# Reading side-chain swaps in a minibinder against a tyrosine recombinase domain protein

The target, a Tyr recombinase domain-containing protein from Faecalibaculum rodentium: MTRLELTDRIDLTLNIRGLSKRTVKIYKTWLTRFFDYVDVEDPSTITLYDCQKFLNHLRNDKNYAIRTHNQAVYALRHLCGTVLMIPYDKNALPRIRPPKTDKPFFSGEQVIQLIDQCEDLELKAAIALSFGCGLRIQEITNIQFRHINKVSHTITIENSKNDRTRTVKYSPSTAAILNSFFLSRQMILRPDDFLFHRKSPQCPMKTSALTQKFSHYIKGFPFSLPEHTFHSLRHSFATMLAWKNVPLPQIQKLMGHASAATTATYIHINESYLVELPDVLTRKEGKSS

The starting binder, 63 residues forming four helices: DDDEDLIEAFSLYPRARGLNPEDFVYYLRELYGLEGLKEIRDEMKSPYAKEIFEDFIEFLESQ

Predicted complex (target, then binder):
């Protein structure tokens, strides 16, 4: 096969795929750079290993981004699979995943230990709301009693920044913890009083106070890491729901993520996001030791 | 920072489900569609989050 014949085949196969003119140009640019790198007289002698060497060469070049590397991968996959018809597994030409956050989370068993050993009913209730309902720390400190419906086991979350509200359902386990906290208050509960408050029930607890109380509390546990924060409970909520096969759009909705597009699309997949959710605080049988 | 929370959830979900990276992007297409993913990207304020979604979109357009 000549270089001209290869170029014509690349053009034909890219046009058949119906890719945008910009994408076609990007692929052809990357394939030109690849052919210059391998520098072979007969393109039919190109191997999968030649492609892997080129990708490794690109990783050692400090002048390009992850997206740029992935463009080369897509171009080489087209060359191998469509033009040269080299049998390959996509894992042999892997794309680079975007960097992940390495923020820690708690296992369900670890959160159960945090709750079971917590003598501070206020802190216990905050932990249960964060892990059991996926609430942000600011949302927790802003809960007023009028937001809680004890009959339906729901909490209405108001977001003053974007005027959006959402309703989250809490489990029987969370309800028991909240009820114990309500009883411990030993006072008349007015609708506008904050669930978590400073000296006056009309003044919400500062988020920094809750953060500090939690950080101090978890130091007594051997699984505690310096990177663990109150926010780690909310990540643990998302992870446990994903593990239990809750659809990603439903998790996003419950967590109050701002994108209107994620909310609108999700309605078509699941018309009721208040459908009964797993109780993430449920203790697994035979795991108490 | 809502965009960062969204990206963290997108990172955690495939780990919990045992999805490889490409299968996760196909899952996102089935959920939102290519046009839905573009709308999500356009609403994001974080440049980092936008770049991640742009990668998802370019991958899907490359198929």
């Amino acid at each position: 096969m000549t270089r001209l014949e290869l170029t014509d085949r690349i053009d034909l196969t890219l046009n058949i795929r119906g890719l945008s003119k910009r994408t076609v140009k990007i692929y052809k640019t990357w394939l030109t750079r690849f052919f210059d790198y391998v520098d072979v007289e007969d393109p039919s002698t190109i191997t999968l290993y030649d492609c892997q060497k080129f990708l490794n060469h690109l990783r050692n070049d400090k002048n390009y981004a992850i997206r740029t590397h992935n463009q080369a991968v897509y171009a080489l996959r087209h060359l191998c699979g469509t033009v040269l018809m080299i049998p390959y597994d996509k894992n042999a030409l892997p794309r680079i995943r975007p960097p992940k956050t390495d923020k820690p989370f708690f296992s369900g068993e670890q959160v159960i230990q945090l709750i079971d050993q917590c003598e501070d009913l206020e802190l216990k209730a905050a932990i249960a709301l964060s892990f059991g309902c996926g609430l942000r720390i600011q949302e927790i400190t802003n809960i007023q009693f009028r937001h809680i419906n004890k009959v339906s086991h729901t909490i209405t979350i108001e977001n003053s920044k974007n005027d959006r509200t959402r309703t989250v359902k809490y489990s029987p386990s969370t309800a028991a913890i909240l009820n114990s906290f309500f009883l411990s208050r030993q006072m008349i509960l007015r609708p506008d009083d904050f669930l978590f408050h400073r000296k006056s029930p009309q003044c919400p607890m500062k988020t920094s106070a809750l953060t500090q109380k939690f950080s101090h509390y978890i130091k007594g546990f051997p699984f505690s890491l310096p990177e663990h924060t109150f926010h780690s409970l909310r990540h643990s909520f998302a992870t446990m729901l994903a593990w239990k096969n809750v659809p990603l759009p439903q998790i996003q909705k419950l967590m109050g993520h701002a994108s209107a597009a994620t909310t609108a699309t999700y309605i078509h997949i699941n018309e009721s996001y208040l459908v009964e959710l797993p109780d993430v605080l449920t203790r697994k049988e035979g795991k108490s030791s | 920072d809502d965009d960062e929370d969204l990206i963290e959830a997108f990172s955690l979900y495939p780990r919990a489900r045992g999805l490889n990276p490409e299968d996760f992007v196909y899952y996102l297409r089935e959920l939102y569609g290519l046009e839905g993913l573009k709308e999500i990207r356009d609403e994001m304020k974080s440049p980092y989050a936008k770049e991640i979604f742009e990668d998802f979109i370019e991958f899907l357009e490359s198929q």

At the outset, the binder's first helix sets acidic residues against target K103, R136 and R234, and hydrophobic ones against target A242, L248 and I251. Helix 2 meets target L248 and P249, helix 3 touches A260 and A261, and helix 4 reaches R67 and R95.

All structures and binding outcomes here are computed, not measured. Each candidate modifies the working design, the best one so far.

## R17E

Is R17E expected to damage binding to the target?

Prediction: It is; binding suffers.

Binder R17, in helix 1, lies against target N245 and hydrogen-bonds to it. Glutamate is shorter and lacks arginine's hydrogen-bond donors, so it may lose that link, though the candidate cannot be placed reliably enough to tell. The starting design stays.

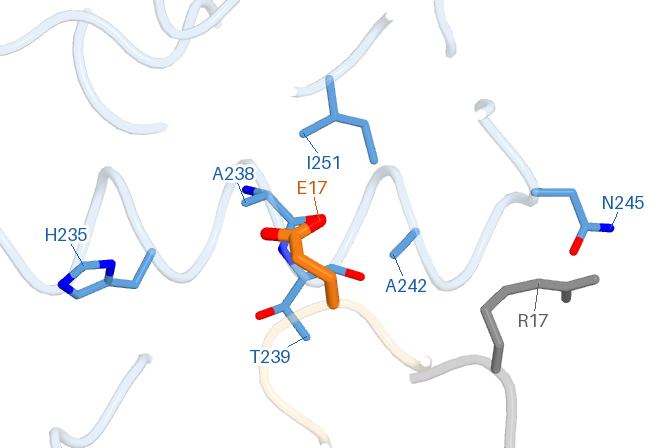
R17E overlaid on the earlier pose near target A242 and N245, with the old side chain gray, the new one orange and target residues blue. Only one of the repeated predictions is pictured each time, with dashes for its possible hydrogen bonds; the description keeps to bonds found in a majority of the models.

## E43S

Does E43S make this a better or a worse binder in the model?

Prediction: A better binder.

Binder E43, in helix 3, hydrogen-bonds to the backbone of target A260, whereas serine only grazes target S259. Binder Y32 now bonds to that backbone, F10 rests against A260, and D5 gains a hydrogen bond to target H257, although L6 leaves target Q252. The benefit may come from these surrounding adjustments. E43S enters the working design.

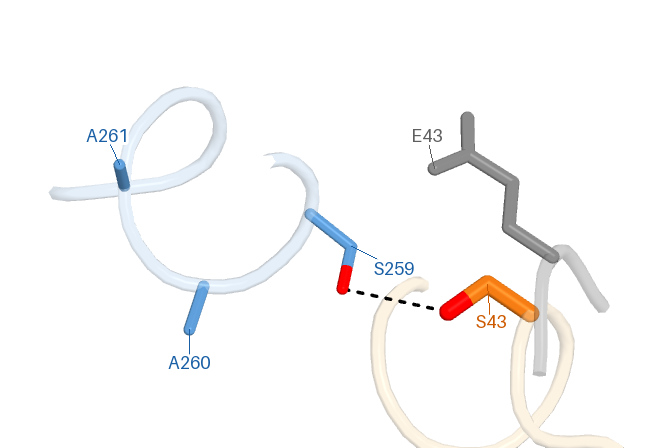
E43S beside target S259, A260 and A261.

## R17Y+L31Y

Is the R17Y+L31Y candidate expected to keep, gain or lose binding?

Prediction: Likely to lose binding.

Binder R17 holds target N245, while L31, in helix 2, touches target P249 and bonds through its backbone to T265. With two tyrosines, no dependable pose emerges. Either ring could fit poorly, and neither is kept.

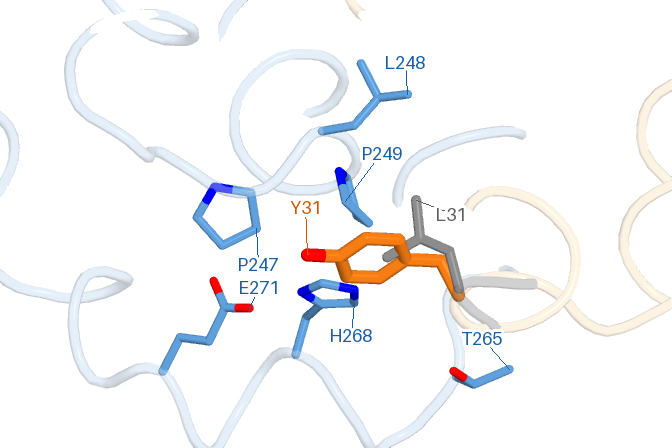
L31Y overlaid on the earlier pose near target L248, P249 and T265.

## E54Y

If E54Y were made, would you expect a stronger or weaker binder?

Prediction: Weaker.

Binder E54, in helix 4, has no consistent partner in the working design, and the candidate's placement is uncertain, so contacts do not explain the loss. Its salt bridge to target R67 in the starting design suggests that negative charge suits this area. Glutamate stays.

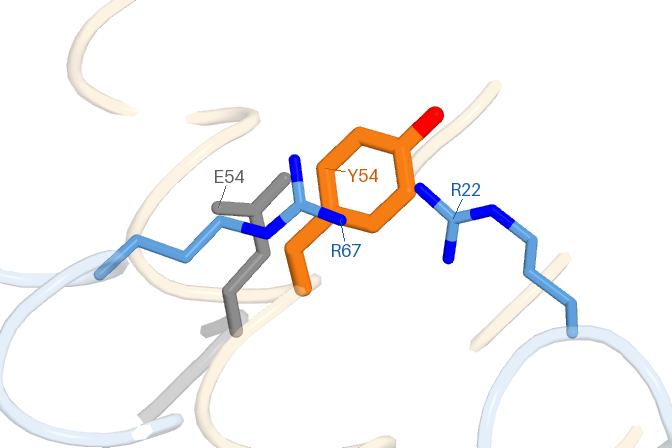
E54Y with target R22 and R67.

## F10I+E61R

After F10I+E61R, how well is the design expected to bind?

Prediction: Probably far less well than before.

Binder F10, in helix 1, nestles against target L248, Q252 and A260; E61, in helix 4, has no lasting contact. The candidate has no trustworthy pose. Losing the ring's broad surface could hurt, as could adding positive charge near a basic site, but the two cannot be separated. Both swaps are dropped.

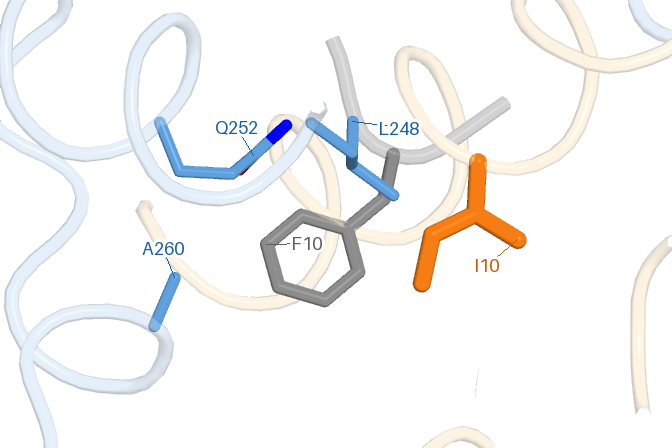
F10I with target L248, Q252 and A260.

## K38Y

Does K38Y damage modelled binding?

Prediction: It does; binding suffers badly.

Binder K38, in helix 3, makes no regular contact with the target, yet with tyrosine there the binder cannot be placed with confidence. The contacts offer no explanation. Lysine stays.

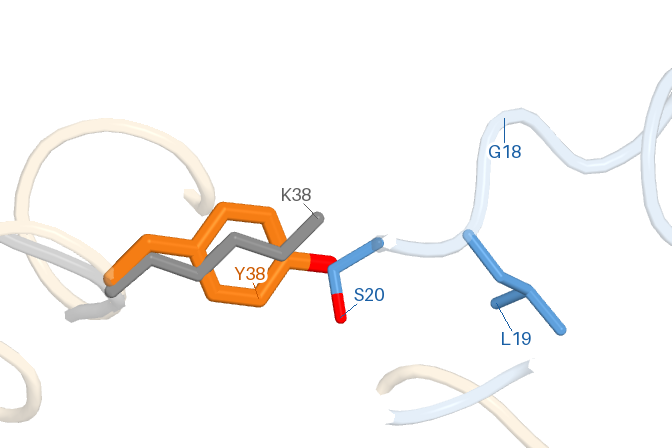
K38Y overlaid on the earlier pose near target G18, L19 and S20.

## Y32H

Would you predict a better or a worse binder from Y32H?

Prediction: A much worse binder.

Binder Y32, in helix 2, sits against target P249, A260, T263 and A264, and hydrogen-bonds to the A260 backbone. Histidine is smaller and plausibly cannot both cover that surface and reach the bond, though its own position is unresolved. Tyrosine is retained.

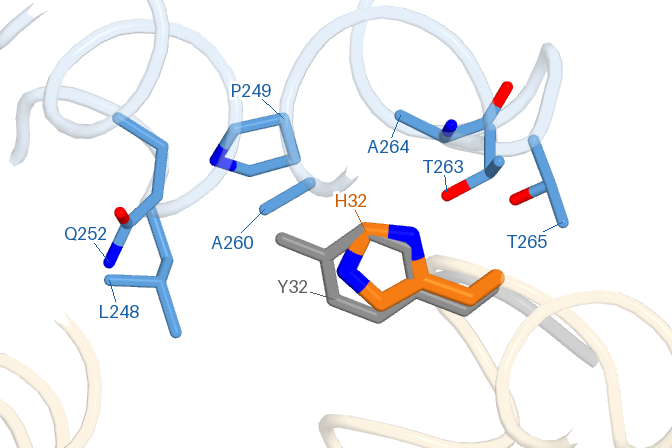
Y32H overlaid on the earlier pose among target P249, A260, T263 and A264.

## E30Y+E54Y

Should we expect E30Y+E54Y to keep, gain or lose binding?

Prediction: Likely to lose a great deal.

Binder E30, in helix 2, bonds to target T265 through its backbone, and E54 has no firm partner. No reliable pose results. The drop exceeds that of E54Y alone, suggesting that trading a second acid for a bulky ring adds harm. The working design is unchanged.

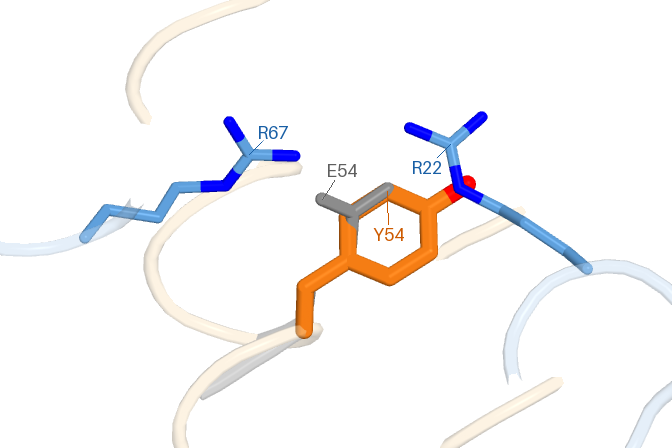
E54Y overlaid on the earlier pose near target R22 and R67.

## P21W

With P21W, would you expect the result to be stronger or weaker?

Prediction: Stronger.

Binder P21, in helix 2, touches target R97; tryptophan lies against target R95 instead. A broad, electron-rich indole is a good partner for arginine, which may account for the gain. P21W joins E43S in the working design.

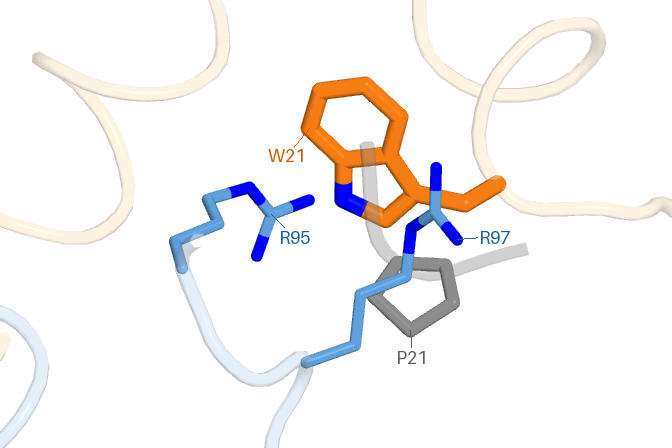
P21W with target R95 and R97.

## E8W

After E8W, how well does the design bind in the model?

Prediction: Probably less well than before.

Binder E8, in helix 1, forms a salt bridge with target K103 and a hydrogen bond with H235. Tryptophan trades these for packing against target H235, A238 and I251, while binder L6, A9 and F10 lose touch with target A260, M255 and Q252, respectively. The added bulk apparently does not repay those losses, so E8 stays.

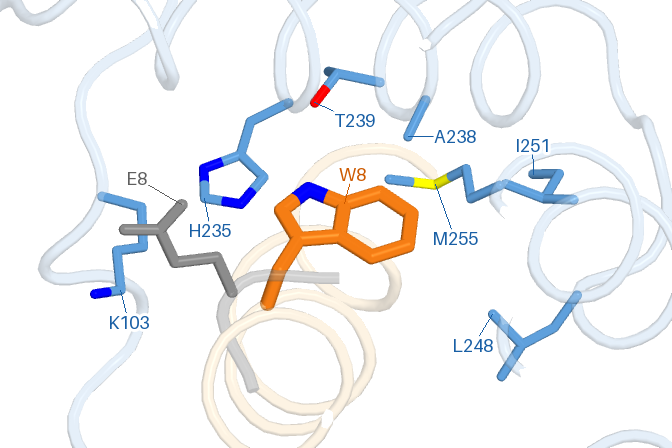
E8W among target K103, H235, A238 and I251.

## L19N

Is L19N in the binder predicted to harm binding?

Prediction: It is; binding suffers severely.

This loop leucine only brushes target K100, too little to explain the result, and the candidate finds no convincing pose. Leucine might support the binder's own fold in a way polar asparagine cannot. The swap is discarded.

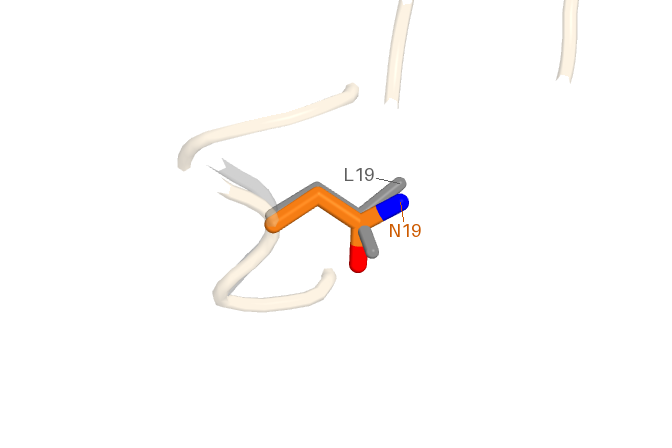
L19N overlaid on the earlier pose, with no target residue close enough to draw.

## Y48F

Does Y48F give a better or a worse predicted binder?

Prediction: Neither; it stays comparable.

Binder Y48, in helix 4, skims target P98. Phenylalanine, lacking the hydroxyl, settles against target T23, I26, Y27, Q71 and Y74. Binder E4 also gains a salt bridge to target R22, and P47 meets target L19. New contacts evidently need not bring an advantage, and the working design keeps Y48.

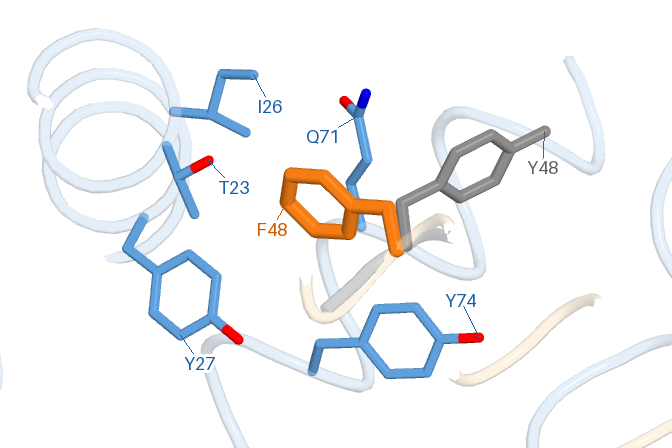
Y48F, with the old binder overlaid on the new pose, near target T23, I26, Y27, Q71 and Y74.

## D5Y+I40N

Is D5Y+I40N expected to keep, gain or lose binding?

Prediction: Likely to lose binding heavily.

Binder D5, in helix 1, forms salt bridges with target R136 and R234 and hydrogen-bonds to H257; tyrosine keeps only packing against H257. In helix 3, I40 rests on target A260 and T263, while asparagine scarcely reaches S259 and A261.

The binder shifts, and E8 loses its bridge to target K103, though Y32 gains a bond to Q252. Lost charge pairing is a plausible cause, but neither swap is tested alone. Both are dropped.

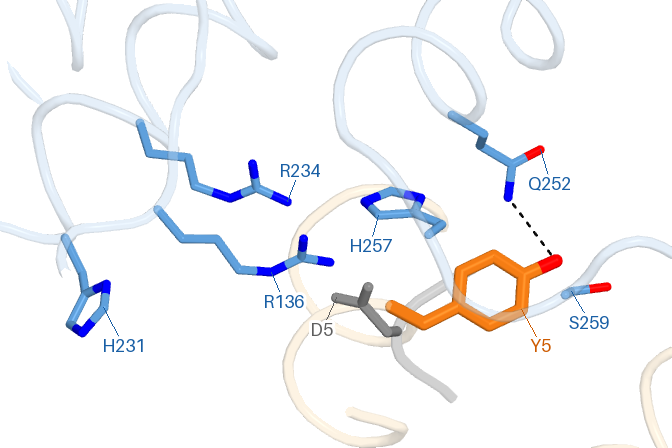
D5Y among target R136, R234 and H257.

## A9L+S43E

If A9L+S43E were made, would you predict a stronger or weaker binder?

Prediction: Stronger.

Binder A9, in helix 1, touches only target M255; leucine also reaches L248, I251, Q252 and H257. Position 43 returns to glutamate and, like serine, just grazes target S259. As the pose shifts, binder L6 and F10 leave target A260, L6 meets Q252, L31 meets L248, and Y32 moves its hydrogen bond to Q252.

Filling a largely hydrophobic patch is an appealing explanation, although the swaps are not isolated. The working design becomes A9L+P21W.

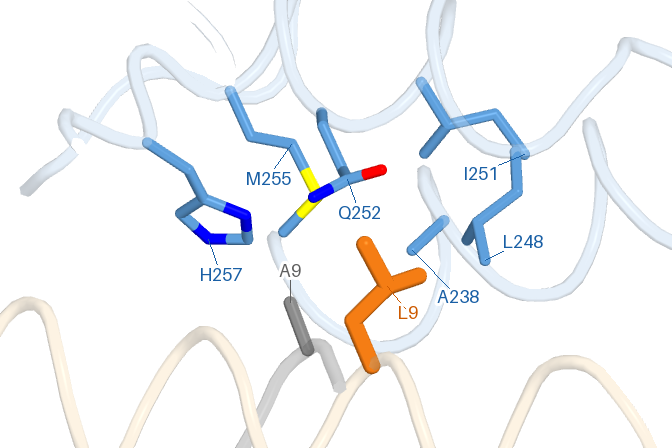
A9L among target L248, I251, Q252, M255 and H257.

## L31Q+I52Y

After L31Q+I52Y, how well should we expect the design to bind?

Prediction: Probably better than before.

In helix 2, binder L31 touches target L248 and P249; glutamine keeps P249 and adds a bond from its backbone to target Y266. In helix 4, I52 brushes target P98, while tyrosine has no persistent partner.

The pose moves again. Binder L12 meets target A238, Y13 bonds to the V246 backbone and W21 regains R95, while binder L9, F10 and A16 lose packing against target H257, Q252 and W243, respectively. The gain may reflect this reseating and belongs to neither swap in particular. Both are carried forward.

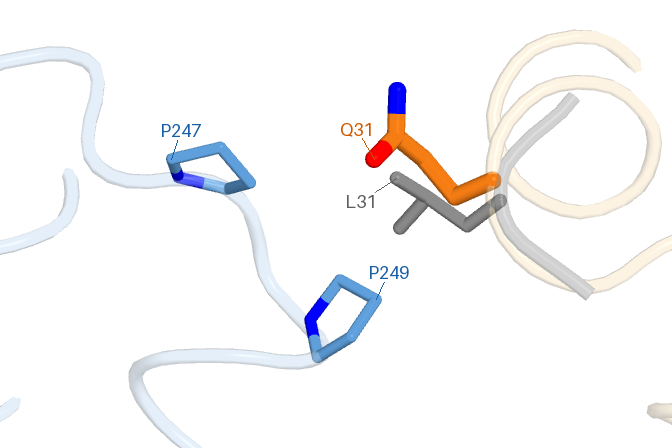
L31Q, with the old binder overlaid on the new pose, near target P247 and P249.

## N20D

Would you expect N20D to damage binding?

Prediction: No; binding is stable.

Binder N20, in a loop, only skims target R97, and aspartate finds no regular partner. An added charge seems to offer little without a pairing. The working design keeps N20.

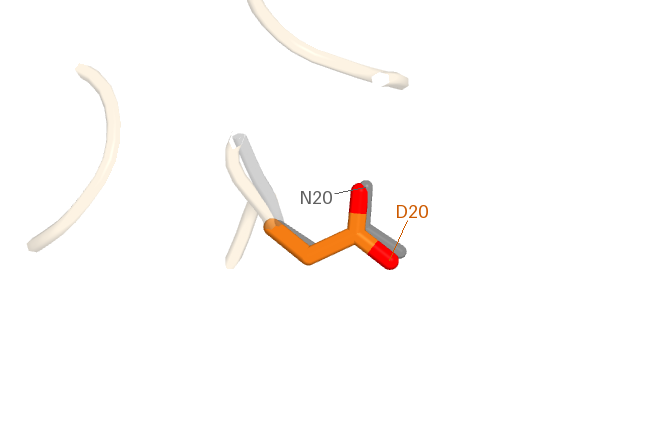
N20D, with the old binder overlaid on the new pose and no target residue close enough to draw.

## E43V

Does E43V make a better or a worse binder in the model?

Prediction: Neither; it stays comparable.

Binder E43, in helix 3, now rests against target S259, which valine touches only lightly. Binder L9 regains target H257, while D5 loses a hydrogen bond to H231. These small changes may offset each other, and glutamate stays.

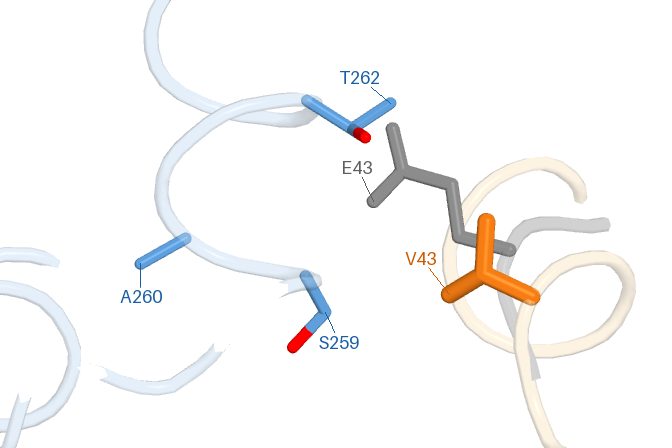
E43V beside target S259, A260 and T262.

## The resulting design

The best design overall carries A9L+P21W+L31Q+I52Y. It is predicted to bind far better than the start, with a confidently modelled interface.

Its sequence: DDDEDLIELFSLYPRARGLNWEDFVYYLREQYGLEGLKEIRDEMKSPYAKEYFEDFIEFLESQ

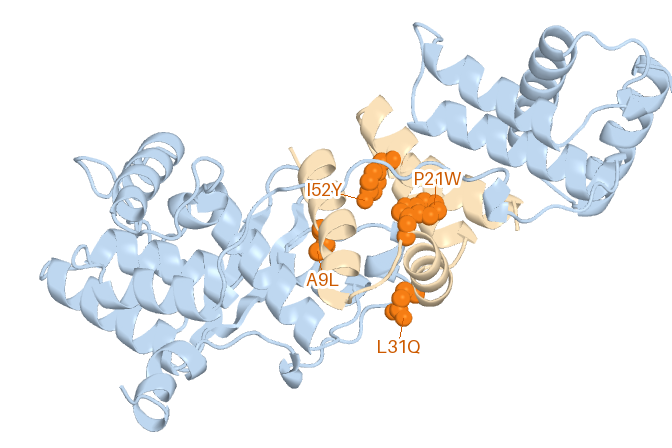
The whole final complex, with the target pale blue, the binder pale orange and side chains that differ from the start as orange spheres.

## What this target wants

The predictions favor a hydrophobic center bordered by acids. Binder L9, F10, Y13, F24, Y27 and Y32 gather around target L248, and L12 covers H235 and A238. Leucine at 9 and glutamine at 31 belong to the favored design, though each arrives with a second swap. Tyrosines at 13 and 32 supply both packing and hydrogen bonds, binder R17 holds target N245, and tryptophan at 21 suits target R95 and R97.

At the border, binder D2, E4, D5 and E8 pair with target R136, K103 and R234, while E54, D55 and E58 pair with target R22, R67 and R95. Positions 20, 43 and 48 tolerate the swaps tried.

The predictions argue against replacing acids with bulky aromatics, reversing the charge at binder R17 or shrinking Y32 to histidine. They also favor keeping binder L19 and K38, where the swaps tried are costly despite little or no contact with the target.